Scientist: The target is a WXG100 family type VII secretion target protein from Verrucomicrobiota, and the site lies along its helices.

Target sequence: MTGAQNRLLGLLKDLQAHWDRTRECWRDDKALEFEQRFLNELTSQVNQTIAALDTLERVLQQIRRDCE

Starting nanobody: EVQLVESGGGLVQPGGSLRLSCAASGRSFSLAAMAWYRQAPGKGRELVAGITDSGSTAYADSVKGRFTISRDNAKNTLYLQMNSLRPEDTAVYYCAARAVSISRSGLAQEEAYAYWGQGTLVTVSS

Co-folded model of the target and the binder:
């Protein structure tokens, strides 16, 4: 789980770098709309997923301890 | 899991100052952004200030010049210095954080903050 979370965060950092470069030459209203409708929503969903995985890992660790 | 714990709230007279702190504990991965939100009784939550791990900031217009957000990335601690407090600043102040930020425009995007504290009450009253 931690390894998968780290890979996901790395991919999203790469996407951020690509988007930063794209913004240098794509600055009109459609670039803003794309960011707000799609990239911001993607970011929200990924952050919620990471938080859910953190919670699941903690619950699974507690279950393992209770079975000891 | 990341836990956020706020402190520094309380009762203060108009014109006074408070400093809020938020300690993040738990997993060691970087938090790409942190923010302060506030919710007055009967109202929705609103952004007060946000800050990225690179130090870029955003402020609500109502607090610009009076509030200062800062963070200590090594300690995963977020601060809000509140000066010249007014009765309309009365609210529960929440610390929020997220692991990922793809764009700077997202600092005000409440739904992107996946980690939230329980809040600390700030009351500005004579």
């Amino acid at each position: 789980m931690t390894g998968a979370q780290n890979r996901l965060l790395g991919l999203l950092k790469d996407l951020q770098a690509h988007w930063d470069r794209t913004r240098e030459c794509w600055r009109d209203d459609k670039a803003l709309e794309f960011e707000q409708r799609f990239l911001n929503e993607l970011t929200s969903q990924v952050n919620q997923t990471i938080a859910a995985l953190d919670t699941l890992e903690r619950v699974l660790q507690q279950i393992r301890r209770d079975c000891e | 899991e990341v836990q956020l714990v706020e402190s520094g709230g309380g009762l203060v007279q108009p014109g006074g100052s408070l400093r809020l702190s938020c300690a993040a504990s738990g997993r060691s991965f970087s938090l790409a952004a942190m923010a302060w939100y506030r919710q007055a009784p009967g109202k929705g939550r609103e952004l007060v200030a946000g800050i990225t791990d690179s130090g870029s900031t955003a402020y609500a217009d109502s607090v610009k010049g009076r509030f200062t957000i800062s963070r200590d990335n090594a300690k995963n601690t977020l601060y809000l210095q509140m000066n010249s407090l007014r009765p309309e600043d009365t609210a529960v102040y929440y610390c929020a954080a997220r692991a990922v930020s793809i764009s700077r425009s997202g600092l005000a995007q409440e739904e992107a903050y996946a980690y939230w504290g329980q809040g600390t009450l700030v009351t500005v009253s004579s």

How are the mutants judged?

Colleague: Every structure and outcome here is computed, with no affinity measured. Each mutant is compared with the template, the best design so far. Numbering is sequential along each chain. Substitutions are always in the binder, and the partners they contact belong to the target.

Scientist: What does R98M/S101L/E111T do in CDR3?

Colleague: It is predicted to stabilize the complex and becomes the template. Binder Glu111 sits near the target's like-charged Glu41, whereas Thr111 is neutral and hydrogen-bonds to Ser44. Met98 still rests against Asn47, and Leu101 keeps the backbone bond to Gln16. Relief of repulsion may contribute, though no substitution is isolated.

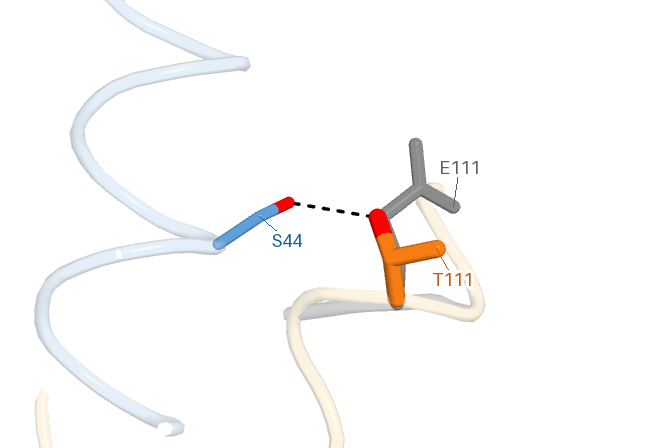
E111T beside target Ser44, with the old side chain gray, the new one orange and target residues blue. These views use one predicted model apiece and draw its polar contacts as dashes; the description keeps to bonds found in a majority of the models.

Scientist: What about F29Y/A99F/G106T, which involves CDR1 too?

Colleague: This mutant is predicted to bind worse, so the template stays. In CDR1, Phe29 touches target Leu9, but Tyr29 finds no lasting partner here. Phe99 keeps alanine's contacts with Asn47 and Ile50. Thr106 gains a hydrogen bond to Asn40 and packing against Thr43, apparently without compensating.

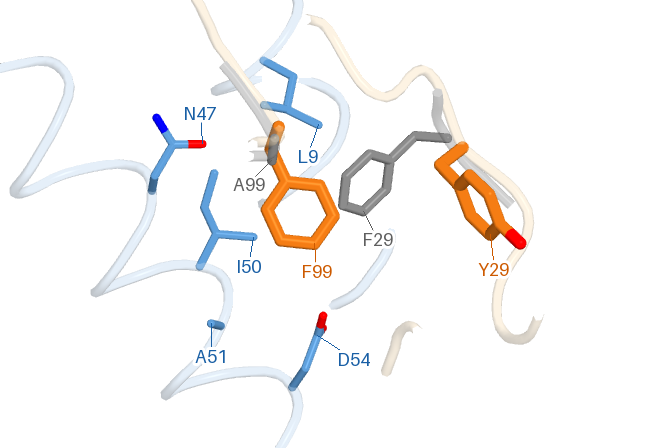
A99F and F29Y with target Leu9, Asn47, Ile50 and Asp54.

Scientist: And M98Q/I102L/S103G/Q109Y?

Colleague: It is predicted to be harmless, but is not kept. Gln98 hydrogen-bonds to target Asn47, and Tyr109 to Glu41. Leu102 stays among the target's leucines, exchanging Leu39 for Leu12. Gly103 gives up serine's bond to Glu35, which the backbone of binder Arg104 now engages. These exchanges may cancel out.

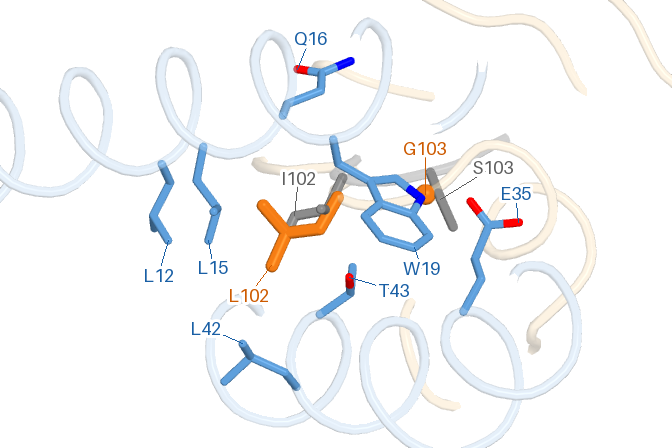
I102L and S103G with target Leu12, Leu15, Glu35 and Leu42.

Scientist: How does V100L/L101Q/S105H/T111R fare?

Colleague: That set is expected to hurt. His105 holds target Glu35 but loses serine's hydrogen bond to Asn40, while Arg111 loses threonine's bond to Ser44. Leu100 and Gln101 preserve the earlier contacts. Short hydroxyl side chains may fit these polar partners better than bulkier ones.

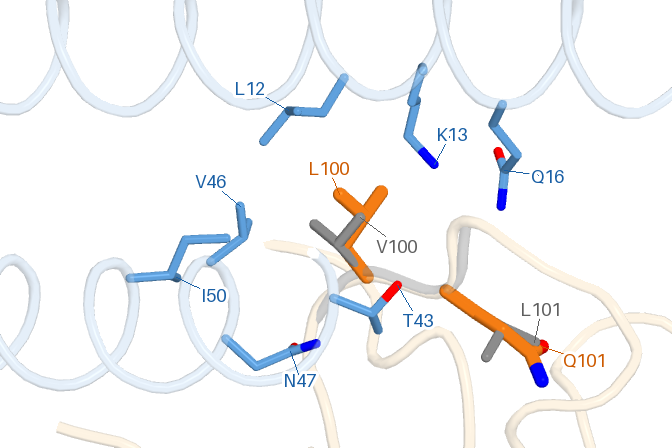
V100L and L101Q with target Leu12, Gln16 and Asn47.

Scientist: What happens with V100I/S103G/G106A?

Colleague: Better binding is predicted, and this becomes the template. Ile100 retains valine's contact with target Leu12 and also reaches Lys13 and Val46. Ala106 settles against Asn40 and Thr43, with a backbone bond to Asn40, which glycine only grazes. Gly103 loses the bond to Glu35. The extra carbon at 100 and 106 plausibly fills small gaps.

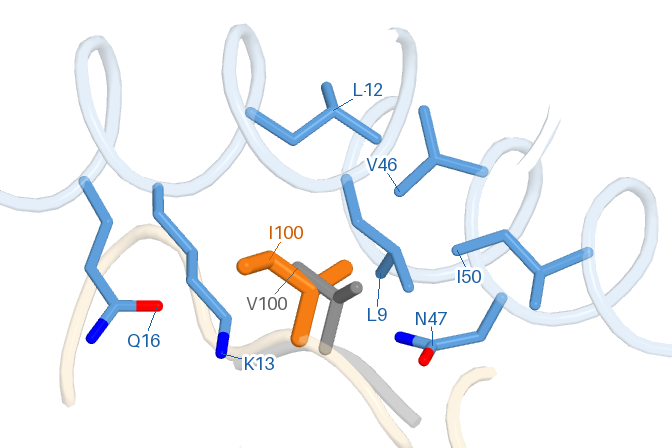
V100I among target Leu12, Lys13, Val46 and Asn47.

Scientist: And G103R/A112E/Y115Q?

Colleague: It is predicted to destabilize the complex greatly. In the template, Gly103 lies near target Trp19 and Glu35, Ala112 sits against Thr43, and Tyr115 covers Ala51. Long charged replacements might crowd the two small positions, but the mutant cannot be placed reliably, so its contacts are unknown.

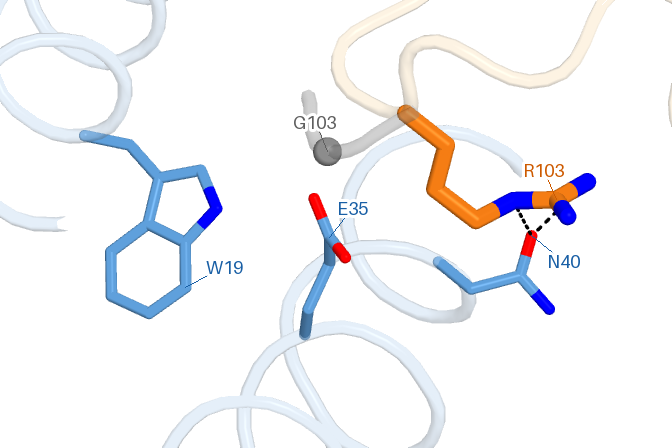
G103R with target Trp19, Glu35 and Asn40.

Scientist: What comes of F29Y/S30D/A99V/Q109L?

Colleague: These substitutions are expected to help, and all enter the template. Tyr29 keeps the contact with target Leu9, extends to Ile50 and hydrogen-bonds to Asp54, suiting a ring with a polar tip. Asp30 and Val99 gain backbone bonds to Lys13. Leu109 trades a bond to Ser44 for packing against Asn40. Since Tyr29 makes no such contacts in the earlier Phe99 mutant, its fit seems to depend on its neighbors.

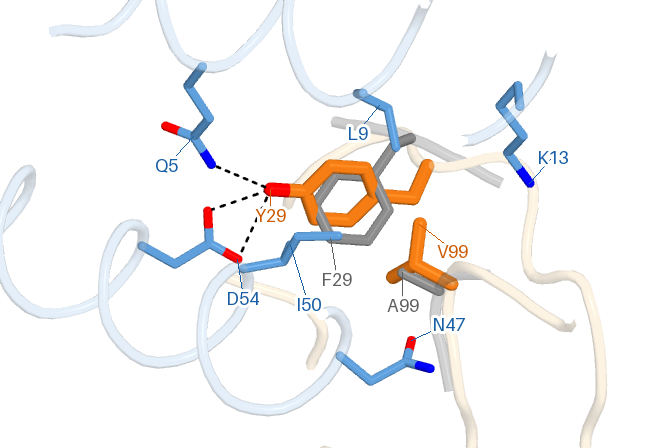
A99V and F29Y with target Leu9, Lys13, Ile50 and Asp54.

Scientist: How about M98Y/L109Q/A114T?

Colleague: Much worse binding is predicted. Tyr98 presses more closely on target Thr43 and Asn47, Thr114 adds Ala51, and Gln109 still meets Asn40. Elsewhere, the backbone bonds to Lys13 disappear, and binder Ile102 loses Trp19. The added bulk may shift the loops, gaining local contacts at the expense of others.

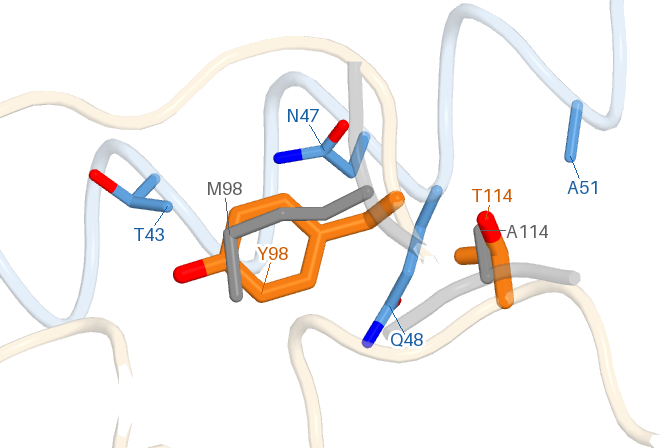
A114T and M98Y with target Thr43, Asn47, Gln48 and Ala51.

Scientist: What is the outcome for Y29N/D30Y/A106S/Y113L?

Colleague: The combination is predicted to be very harmful. It removes the ring spanning target Leu9, Ile50 and Asp54, and alters residues touching Lys13 and Thr43. Binder Tyr113 only brushes Gln48 beforehand. With no dependable model of this mutant's complex, the cause remains open.

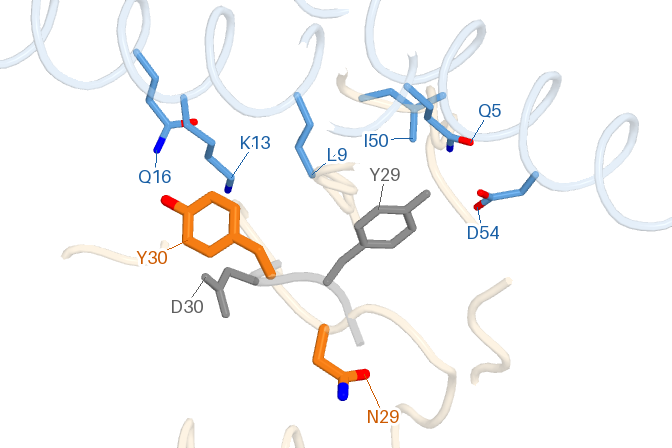
Y29N and D30Y laid onto the template's pose, near target Leu9, Lys13, Ile50 and Asp54.

Scientist: And V99A/I102L/A106G?

Colleague: Predicted binding is about the same, and the template stands. Ala99 retains valine's backbone bonds to target Lys13 and Asn47 and its packing against Ile50. Leu102 loses Trp19 and Leu39 but holds Leu15, Gln16 and Leu42. It also leans on Thr43, which Gly106 lets go. Enough of the nonpolar contact seems to survive.

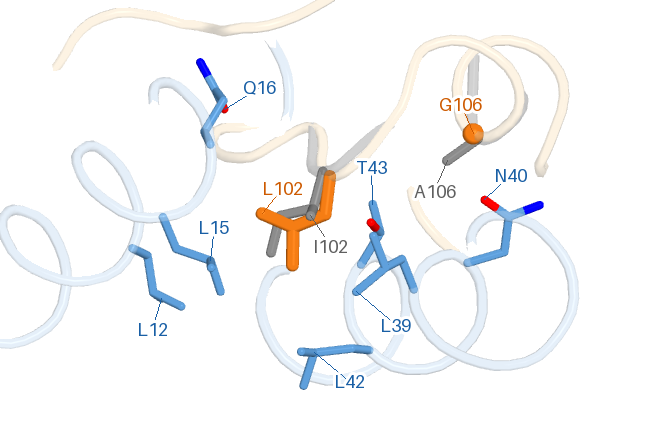
I102L and A106G with target Leu15, Asn40, Leu42 and Thr43.

Scientist: What does V99H/A112H/Y113L do?

Colleague: It is expected to hurt badly. The template's Val99 and Ala112 are compact residues lying against target Ile50 and Thr43, respectively. Polar histidine rings may fit poorly there, but no trustworthy arrangement of the complex emerges to support that inference.

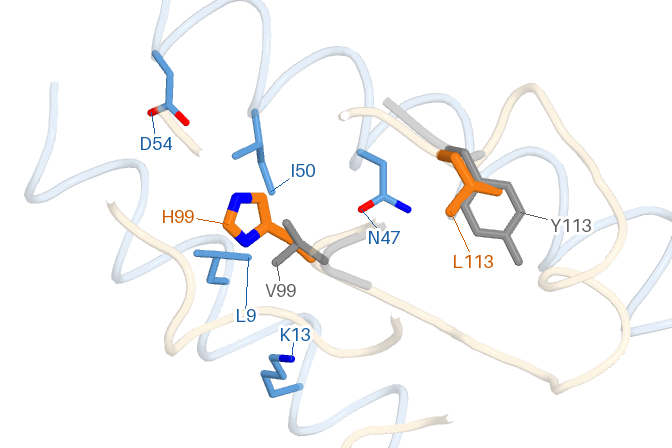
V99H and Y113L with target Lys13, Asn47 and Ile50.

Scientist: How does Y29F/M98D/Y115L compare?

Colleague: Strong destabilization is predicted. Both binder tyrosines hydrogen-bond to target Asp54 in the template, and neither Phe29 nor Leu115 maintains any target contact. Asp98 lies against Asn47, bringing a charge into the interface. Losing both hydroxyls and the accompanying packing is a plausible cause, although that charge could also matter.

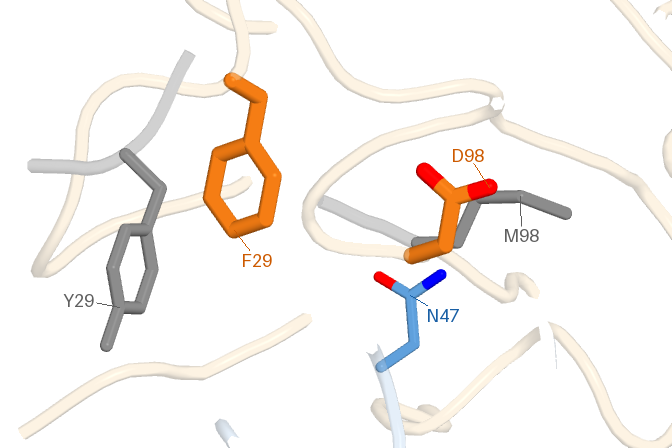
Y29F and M98D with target Asn47, the old binder laid onto the new pose.

Scientist: And Y29F/V99A/I102L/G103L?

Colleague: This one is predicted to bind far worse. Leu103 meets target Glu35, Leu39 and Asn40, while binder Ser105 loses its bond to Glu35. Phe29 disengages, Ala99 loses Lys13, and Leu102 shifts from Leu15 toward Leu12. V99A and I102L are tolerated together in an earlier mutant, so crowding at 103 is a suspect, though it is not separated from Y29F.

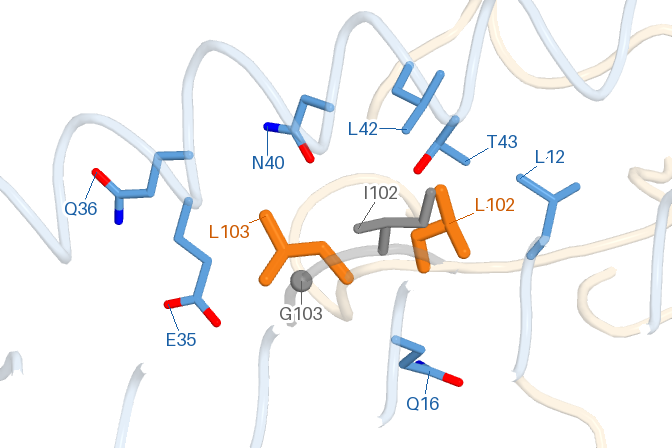
I102L and G103L with target Leu12, Glu35, Asn40 and Leu42.

Scientist: What about R27Q/T111D/Y113L?

Colleague: It is predicted to be highly harmful. In CDR1, Arg27 forms salt bridges with target Asp54 and Glu57, and neutral Gln27 holds neither. Asp111 keeps the backbone bonds but loses the side-chain bond to Ser44. Leu113, like tyrosine, only skims Gln48. Making the binder more negative probably suits this acidic helix poorly.

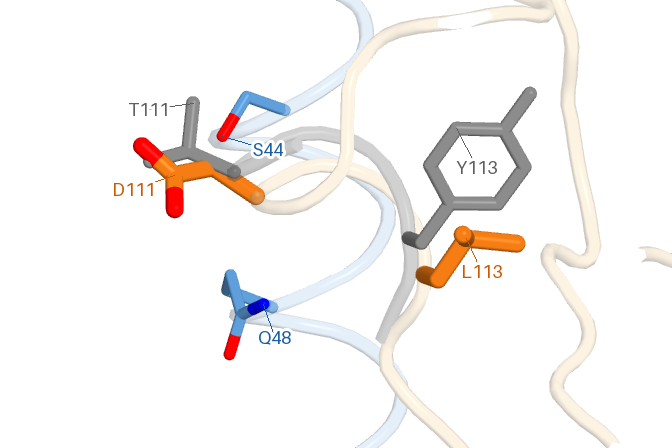
T111D and Y113L with target Ser44 and Gln48.

Scientist: What happens with L101I/L109F/A112V/Y113F?

Colleague: These are expected to hurt considerably. Phe109 loses leucine's packing against target Asn40, and Val112 loses alanine's against Thr43, which binder Ala106 also leaves. Ile101 keeps the backbone bond to Gln16, and Phe113 remains peripheral. Larger side chains at 109 and 112 may together lift this stretch of CDR3 off the helix.

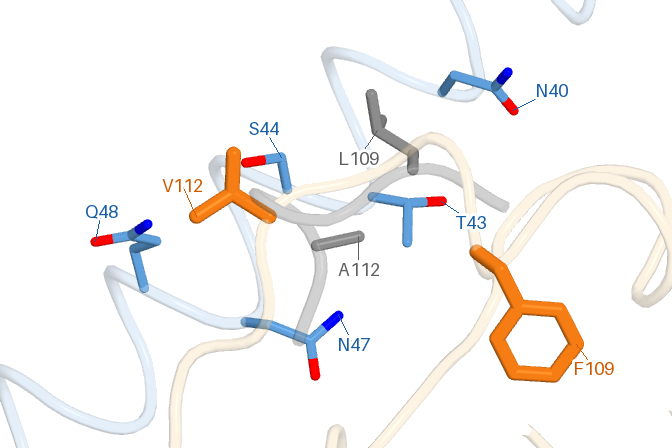
A112V and L109F with target Asn40, Thr43, Ser44 and Gln48.

Scientist: And Y29F/I100V/I102L?

Colleague: The set is predicted to be harmless, leaving the template in place. Phe29 again disengages. Val100 loses target Leu9 and Lys13 but retains Leu12 and Val46, while binder Val99 picks up Leu9. Leu102 keeps Leu15 and Leu42. This tolerance suggests that Y29F alone does not explain the large setbacks in which it appears.

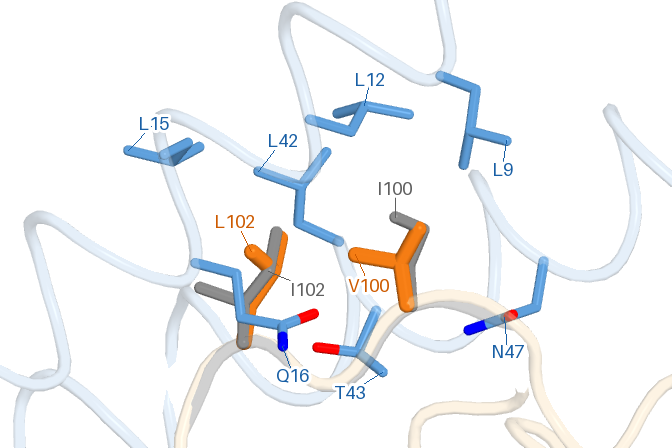
I102L and I100V with target Leu9, Leu12, Leu15 and Leu42.

Scientist: Which design is best overall?

Colleague: The template carrying F29Y/S30D/R98M/A99V/V100I/S101L/S103G/G106A/Q109L/E111T. It is predicted to bind far better than the starting nanobody, with moderate confidence in the modelled interface.

Final sequence: EVQLVESGGGLVQPGGSLRLSCAASGRSYDLAAMAWYRQAPGKGRELVAGITDSGSTAYADSVKGRFTISRDNAKNTLYLQMNSLRPEDTAVYYCAAMVILIGRSALALETAYAYWGQGTLVTVSS

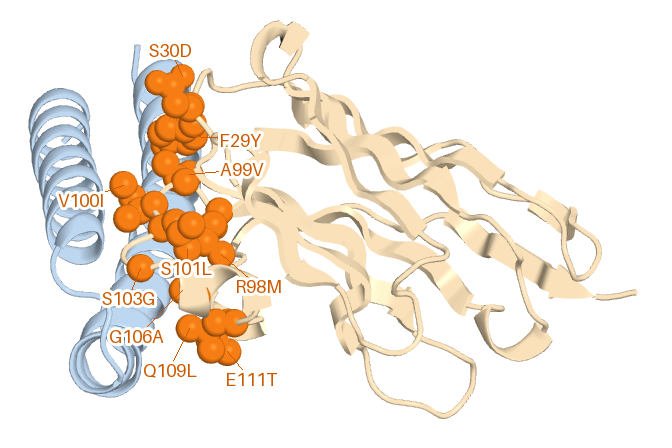
The whole final complex, with the target pale blue, the binder pale orange and side chains that differ from the start as orange spheres.

Scientist: So what does this target want from a binder?

Colleague: The predictions favor aliphatic side chains at binder positions 100 and 102, against the target's Leu12, Leu15, Leu42 and Val46. Isoleucine or valine serves at 100, and isoleucine or leucine at 102, while nearby backbone groups bond to Lys13, Gln16 and Asn47. They also favor compact binder residues around this core: valine or alanine at 99, glycine or serine at 103, alanine or glycine at 106, and alanine at 112.

Along the polar surface, they favor the binder's Ser105 facing Glu35 and Asn40, Thr111 facing Ser44, and Arg27 and Tyr115 facing the acidic patch around Asp54. Binder Tyr29 can join that patch but appears dispensable. They disfavor bulk at 103 or 112, rings at 99, acidic residues at 111, and replacing binder Arg27 or Tyr115. Every mutant replacing binder Tyr113 also fares poorly, which its slight target contact does not explain. All these preferences are inferred from substitutions made in groups.